Researcher: A phenylalanine sits exposed among the charged side chains of our target, a four-helix bundle protein, and an antibody Fv covers it.

The target sequence: MIRHSRAYAIAKAEVTYLTEFRKSKKAILFASAIGNTVADKENYAYGHPEYVKLLKDLEKAVVEAERLKWMLTAAQARIDIYRTQEASNRALDRNTQ

The starting VH and VL: VH: EVQLVESGGGLVQPGGSLRLSCAASEFFLEVFDMSWVRQAPGKGLEWVSVIENSGTKHYADSVKGRFTISRDNSKNTLYLQMNSLRAEDTGVYYCARHFLGSLGYWGQGTLVTVSS VL: DIQMTQSPSSLSASVGDRVTITCQASQDIWMSLNWYQQKPGKAPKLLIFDRAVLATGVPSRFSASGSGTDFTFTISSLQPEDIATYYCHQGLSKPSTFGQGTRLEIK

Co-folded model of the target and the binder:
Amino acid sequence: MIRHSRAYAIAKAEVTYLTEFRKSKKAILFASAIGNTVADKENYAYGHPEYVKLLKDLEKAVVEAERLKWMLTAAQARIDIYRTQEASNRALDRNTQ
Amino acid sequence: EVQLVESGGGLVQPGGSLRLSCAASEFFLEVFDMSWVRQAPGKGLEWVSVIENSGTKHYADSVKGRFTISRDNSKNTLYLQMNSLRAEDTGVYYCARHFLGSLGYWGQGTLVTVSS
Amino acid sequence: DIQMTQSPSSLSASVGDRVTITCQASQDIWMSLNWYQQKPGKAPKLLIFDRAVLATGVPSRFSASGSGTDFTFTISSLQPEDIATYYCHQGLSKPSTFGQGTRLEIK
């Protein structure tokens, strides 16, 4: 379906955007962290509620993209079945003459 | 493009009921958190309810016990059942898809008028 | 609940002016502040999320800053099409809450 291919392209773009935005968010939280060690700053950034919320939204975007990808794969398979059936029907008609 | 289309608004008497619908296209509604937001005439925006992708529901205190948010995944549609309507429930009702901590995608709204 | 207070409630400015709107949260919301534009008769539109990130397609004359409890929204050079009501919004905790709005008009 043409609408599903546009929707899939949009969903993939959102996954790409959120993947890069996650890196930016982590870097900002790391820079804002209270602590003296890299480990302390990493723990602050990864445990921050804003980072966790971003991970949840990234997961949703991935699920959406995968569902749309599956729908496009299934739709193409139905089209291929139809084309095969039409080719077989034409060959049968020629053979019965 | 992501589209949200609300319907079901209208004129209703106090104490009456309405069910609002929000048809989603270009995405699977069940994957995302979805909200209703309302706006009384000439007033600001007020969050009404959310259904999280998990199915967990939350309501503003002003509507709790009277309104029910729900969805039908087979129809890709969000609903707001509004019971025991009051004059102060009058306004435009928007559905919105969450994006991070924001409301990234909005419908055009449907008007609900509660009047004798 | 987290209260969001916008200032001013209304504002008149000329084309080309720098416009500033402030928003204050009743408690720390970190960077979880969003700004919406609502033109008369239309649905709100997300302009800025996560404090300062421009939504896709939003002109660079719009910007925002702040953190914690005090936030600022700026239009660097006002255009005629910017006539709207502007809302701040916190998305950190439920219920998410909006400021009361700032109505912006052209002189």

Modeller: That is Phe21. Numbering runs sequentially along each chain, and residues without a VH or VL label are the target's. All structures and outcomes here are model predictions, so experiments might show otherwise. Each variant is compared with the template, the best design so far.

Researcher: What does VH F28Y/E30D do? VH Phe28 lies against Glu64, Arg67, Leu68 and Met71, and VH Glu30 pairs with Arg67.

Modeller: It comes out ahead in the prediction and becomes the template. VH Tyr28 trades Met71 for Ile2 and hydrogen-bonds to His4, while VH Asp30 keeps the salt bridge. The new hydroxyl may help, though neither mutation is isolated.

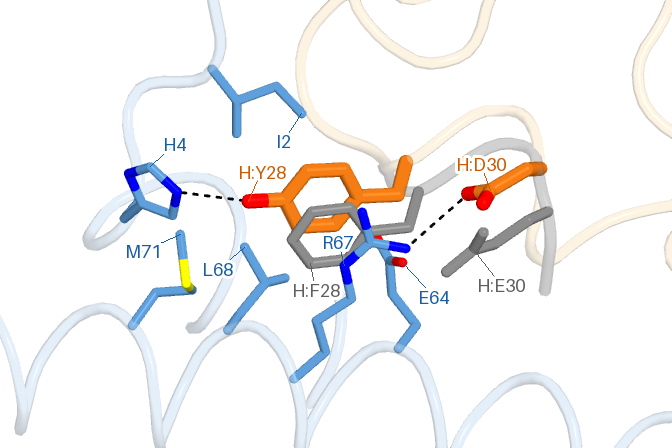
VH F28Y/E30D near His4 and Arg67, with old side chains gray, new ones orange and target residues blue. The close-ups each come from a single predicted structure, whose polar contacts are dashed; only those that persist from model to model count as bonds in the text.

Researcher: And VH G101D with VL M31R? The glycine grazes Asp57, and the methionine touches Ile28, Leu29 and Glu50.

Modeller: The calculation strongly disfavors it and finds no reliable pose. On this template, an acid beside Asp57 could be repelled.

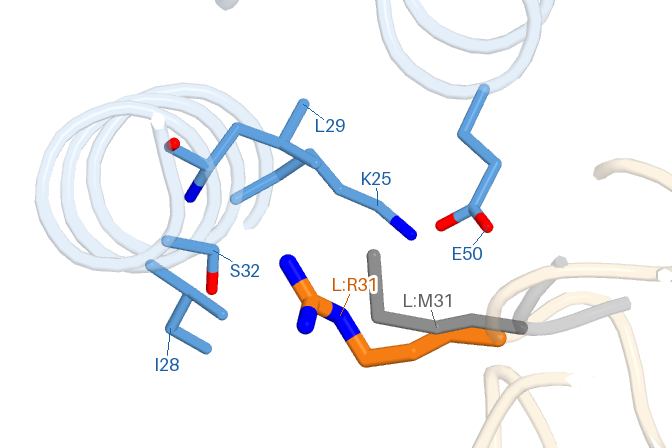
VL M31R near Lys25, Ile28 and Glu50.

Researcher: Suppose VH K57T joins those two? That lysine has no lasting target contact.

Modeller: The variant falls far behind in the prediction, its placement uncertain. Removing that charge does not rescue the pair.

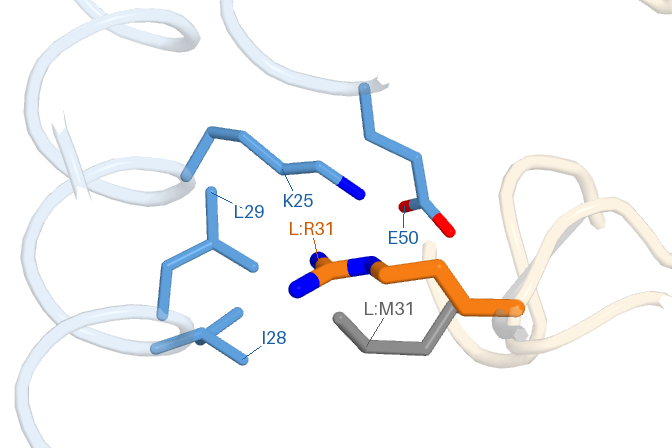
VL M31R near Ile28 and Glu50, overlaid on the template's pose.

Researcher: What about VH L29V/G101D? The leucine has no steady partner, and the glycine borders Asp57.

Modeller: It is computed to be very unfavorable, with no dependable pose. Suspicion falls on the recurring aspartate, although it never appears alone.

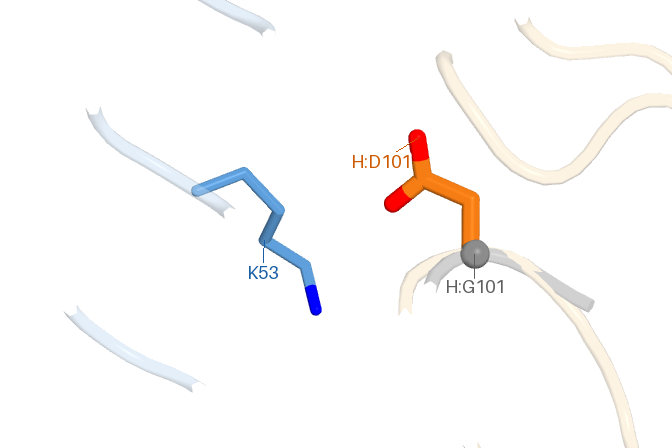
VH G101D near Lys53.

Researcher: Take VH E26Q/R97H/Y105R. VH Glu26 rests on Arg6, VH Arg97 pairs with Glu14, and VH Tyr105 brushes Glu14.

Modeller: This is expected to reduce affinity sharply, and the binding mode is unresolved. Histidine, shorter and mostly neutral, probably cannot sustain the salt bridge, and glutamine removes an acid beside an arginine.

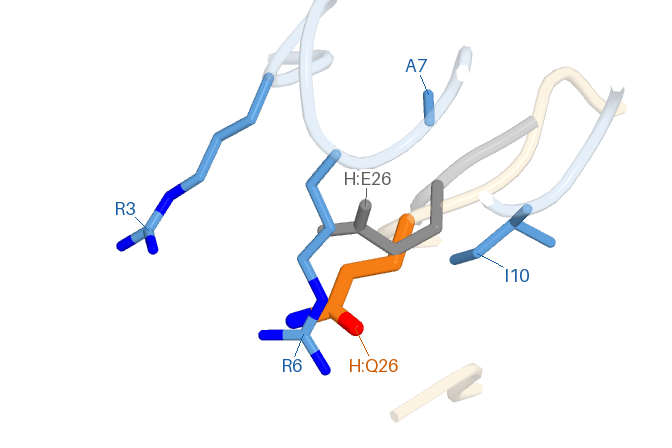
VH E26Q near Arg3 and Arg6, overlaid on the template's pose.

Researcher: How does VH E26D/F32L/F99L/Y105F fare? Besides those Arg6 and Glu14 contacts, it involves VH Phe32 against Lys60 and Glu64, and VH Phe99 against Tyr17 and Leu18.

Modeller: It is heavily disfavored by the calculation, without a trustworthy pose. Leucines may cover the helices less well than flat rings, but four mutations share the result.

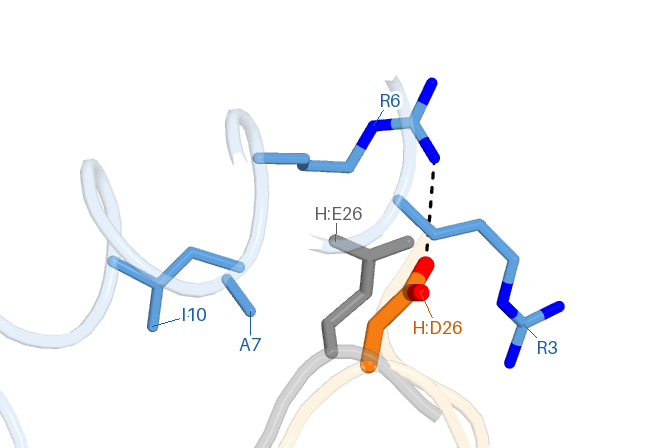
VH E26D near Arg3, Arg6 and Ile10.

Researcher: And VH G101D with VL L92Y? The glycine is by Asp57, and the leucine's backbone hydrogen-bonds to Lys53.

Modeller: They come out far behind in the prediction, with no settled pose. A backbone bond should tolerate many side chains, which points tentatively to the aspartate.

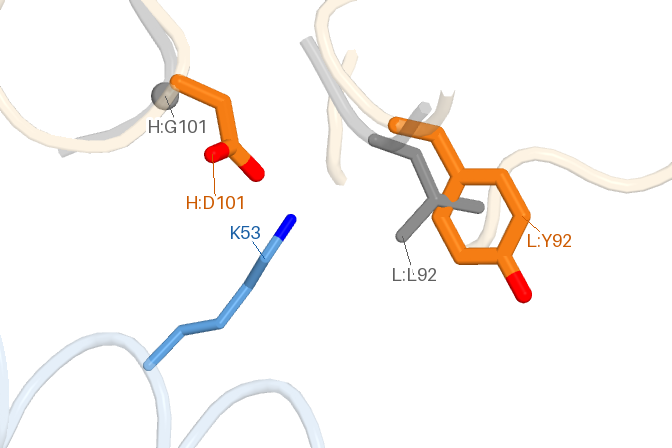
VH G101D and VL L92Y near Lys53, overlaid on the template's pose.

Researcher: What of VH Y28F/N53D? The tyrosine bonds to His4, and the asparagine leans on Lys60.

Modeller: Predicted affinity is about unchanged, so the template stays. VH Phe28 loses His4 but regains Met71, and VH Asp53 touches Lys60 without forming a salt bridge. The effects may be small or may cancel.

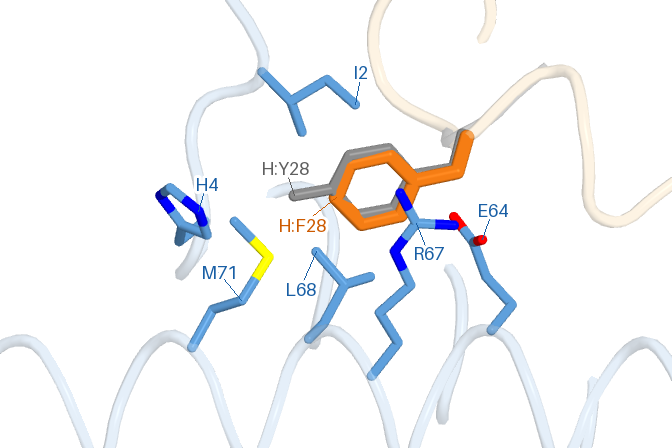
VH Y28F near His4, Glu64 and Met71.

Researcher: Consider VH D30E/G101D with VL M31F. The old residues meet Arg67, Asp57 and the Ile28 patch, respectively.

Modeller: The combination is computed to be highly unfavorable and cannot be placed reliably. VH Glu30 paired with Arg67 at the start, so the new acid or ring seems likelier to be responsible.

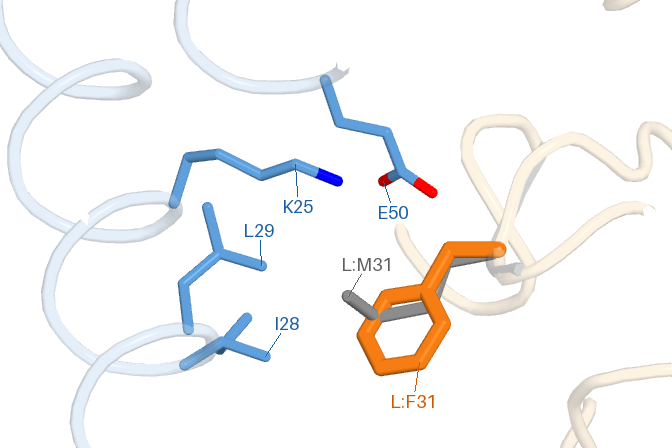
VL M31F near Ile28 and Leu29, overlaid on the template's pose.

Researcher: What about VH S54K with VL W30G/L92Y/K94T? The tryptophan covers His48, Pro49 and Glu50, the leucine bonds to Lys53, and the others have no stable contacts.

Modeller: The calculation favors it, making it the template. VL Gly30 only skims Glu50, VL Tyr92 keeps the backbone bond, and VH Lys54 and VL Thr94 stay unengaged. These contacts don't explain the gain, but the tryptophan appears dispensable.

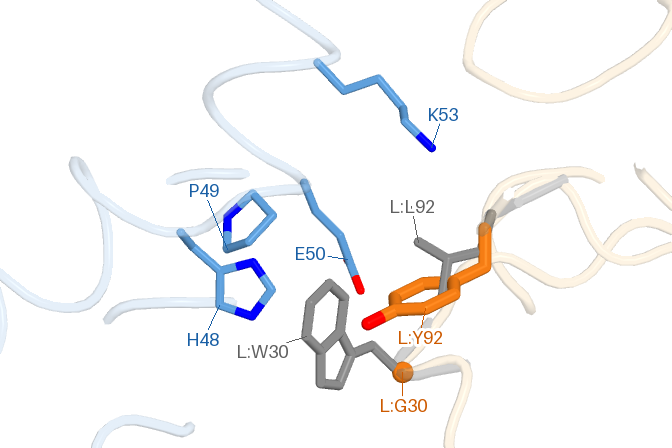
VL W30G/L92Y near His48, Glu50 and Lys53.

Researcher: And VH F32I/F99S/L100V with VL Y92S? The rings at VH 32 and 99 cover Lys60, Glu64, Tyr17 and Leu18. VH Leu100 sits among Leu18, Phe21, Leu54 and Asp57, and VL Tyr92 bonds to Lys53.

Modeller: A large drop in affinity is expected, and no convincing pose emerges. Every side chain shrinks, probably leaving the central hydrophobic patch poorly filled.

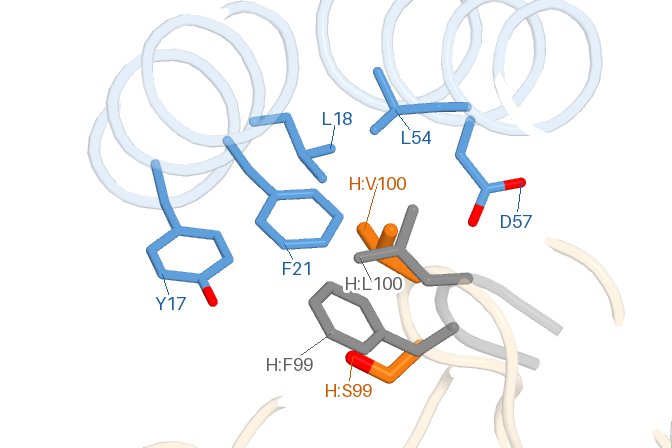
VH F99S/L100V near Tyr17, Leu18 and Phe21, overlaid on the template's pose.

Researcher: How about VH Y28F with VL G30S? The tyrosine reaches Ile2 and His4, and the glycine skims Glu50.

Modeller: It comes out level in the prediction and is not kept. VL Ser30 gains a hydrogen bond to Glu50, perhaps offsetting VH Phe28 losing Ile2 and His4, and VL Met31 leaving Ile28.

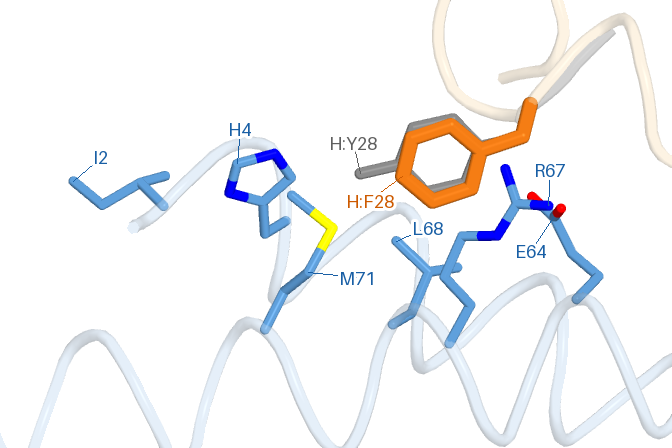
VH Y28F near Ile2, His4 and Leu68.

Researcher: What does VH L29V/G101D with VL M31R do? Neither VH residue now touches the target steadily, and the methionine contacts Ile28 and Glu50.

Modeller: It is expected to enhance affinity and becomes the template. VH Val29 stays clear, VH Asp101 grazes Lys53, and VL Arg31 keeps the methionine's contacts despite the like charge of nearby Lys25. VH Glu26 also gains a salt bridge to Arg3. All three mutations featured in disfavored variants, so context seems to matter: position 101 may now lie farther from Asp57.

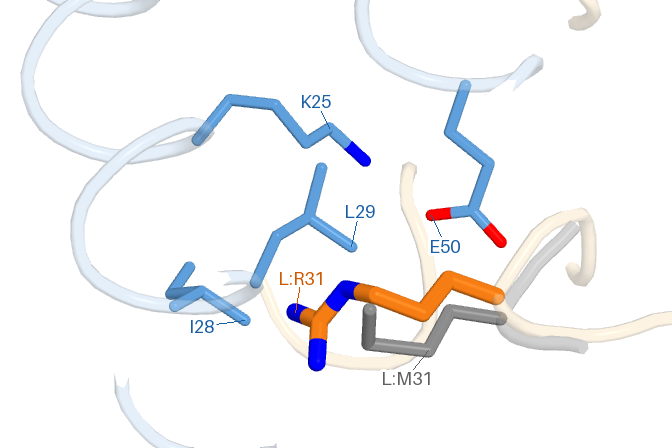
VL M31R near Lys25, Ile28 and Glu50.

Researcher: Take VH F27P/D33E with VL S32N. The phenylalanine brushes Ile2 and Glu64, the aspartate pairs with Lys60, and the serine lightly touches Lys53.

Modeller: It is strongly disfavored by the calculation, with the pose in doubt. Proline may distort CDR-H1, or the longer acid may fit Lys60 poorly.

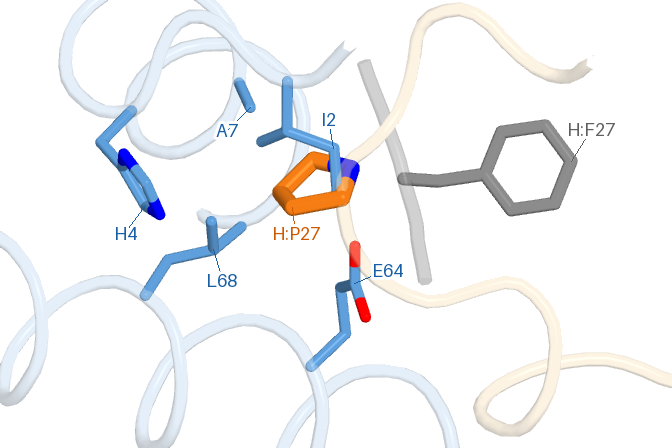
VH F27P near Ile2 and Glu64, overlaid on the template's pose.

Researcher: And VH Y28F/V29L with VL R31M? The tyrosine meets Ile2 and His4, the valine nothing steadily, and the arginine Ile28 and Glu50.

Modeller: These reversions come out behind in the prediction. VH Phe28 swaps Ile2 and His4 for Met71, VH Leu29 stays clear, VL Met31 keeps the arginine's packing, and VH Glu26 leaves Arg6. Since VH Y28F appeared in two neutral variants, the other reversions may contribute.

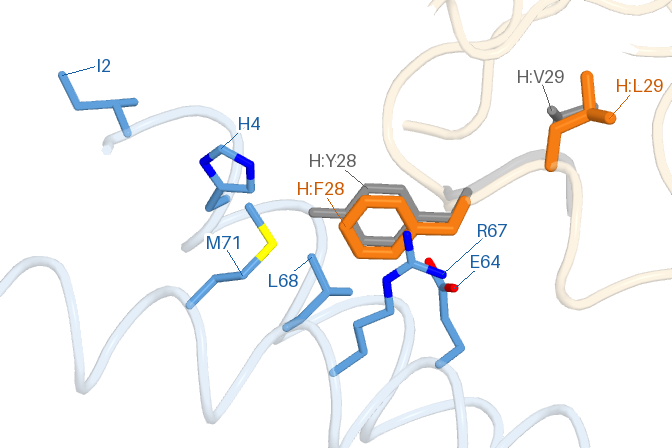
VH Y28F/V29L near Ile2, His4 and Met71.

Researcher: What about VH E26D with VL F49P? The glutamate engages Arg3, Arg6, Ala7 and Ile10, and the framework phenylalanine lies on Tyr17 and Phe21.

Modeller: It is computed to be markedly unfavorable. Neither new residue holds a contact, the pose shifts, and VH Val31, Asn53 and Leu100 lose Glu64, Lys60 and Leu54, respectively. Aspartate may be too short, and proline probably disturbs the framework while removing a ring.

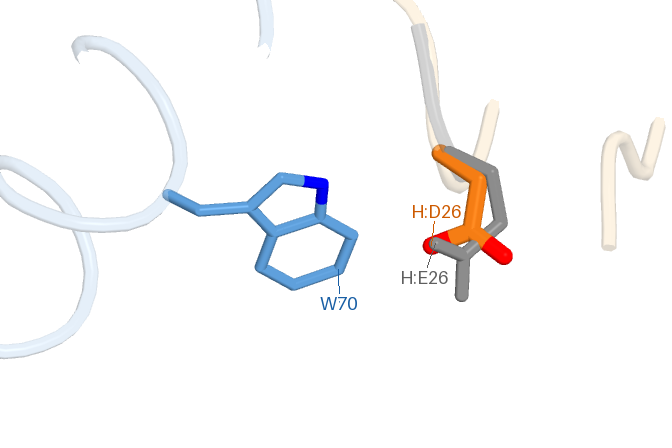
VH E26D with Trp70, the template overlaid on the new pose.

Researcher: Which design is best overall?

Modeller: The one carrying VH F28Y/L29V/E30D/S54K/G101D and VL W30G/M31R/L92Y/K94T. It is far ahead of the start in the prediction, with moderate confidence in its interface.

Its sequences: VH: EVQLVESGGGLVQPGGSLRLSCAASEFYVDVFDMSWVRQAPGKGLEWVSVIENKGTKHYADSVKGRFTISRDNSKNTLYLQMNSLRAEDTGVYYCARHFLDSLGYWGQGTLVTVSS VL: DIQMTQSPSSLSASVGDRVTITCQASQDIGRSLNWYQQKPGKAPKLLIFDRAVLATGVPSRFSASGSGTDFTFTISSLQPEDIATYYCHQGYSTPSTFGQGTRLEIK

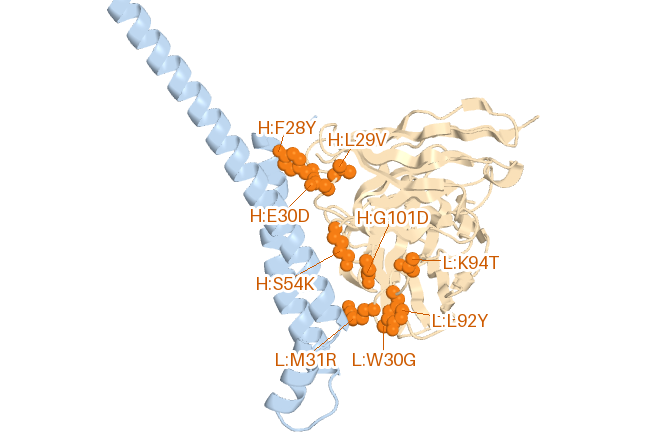
The final complex, target pale blue and binder pale orange, with mutated side chains as orange spheres.

Researcher: What does this target want from a binder?

Modeller: The predictions favor bulky hydrophobic cover for Tyr17, Leu18, Phe21 and Leu54, supplied by VH Phe99, VH Leu100 and VL Phe49. They also favor rings at VH 28 and 32 along the helix bearing Glu64. Around these lie complementary charges: VH Glu26 for Arg3, VH Asp30 for Arg67, VH Asp33 for Lys60, VH Arg97 for Glu14 and VL Asp50 for Lys25. Judging from combined mutations, avoid shrinking the central side chains, shortening VH Glu26, or placing proline at VH 27 or VL 49. An acid at VH 101 is favored only in the presence of other changes.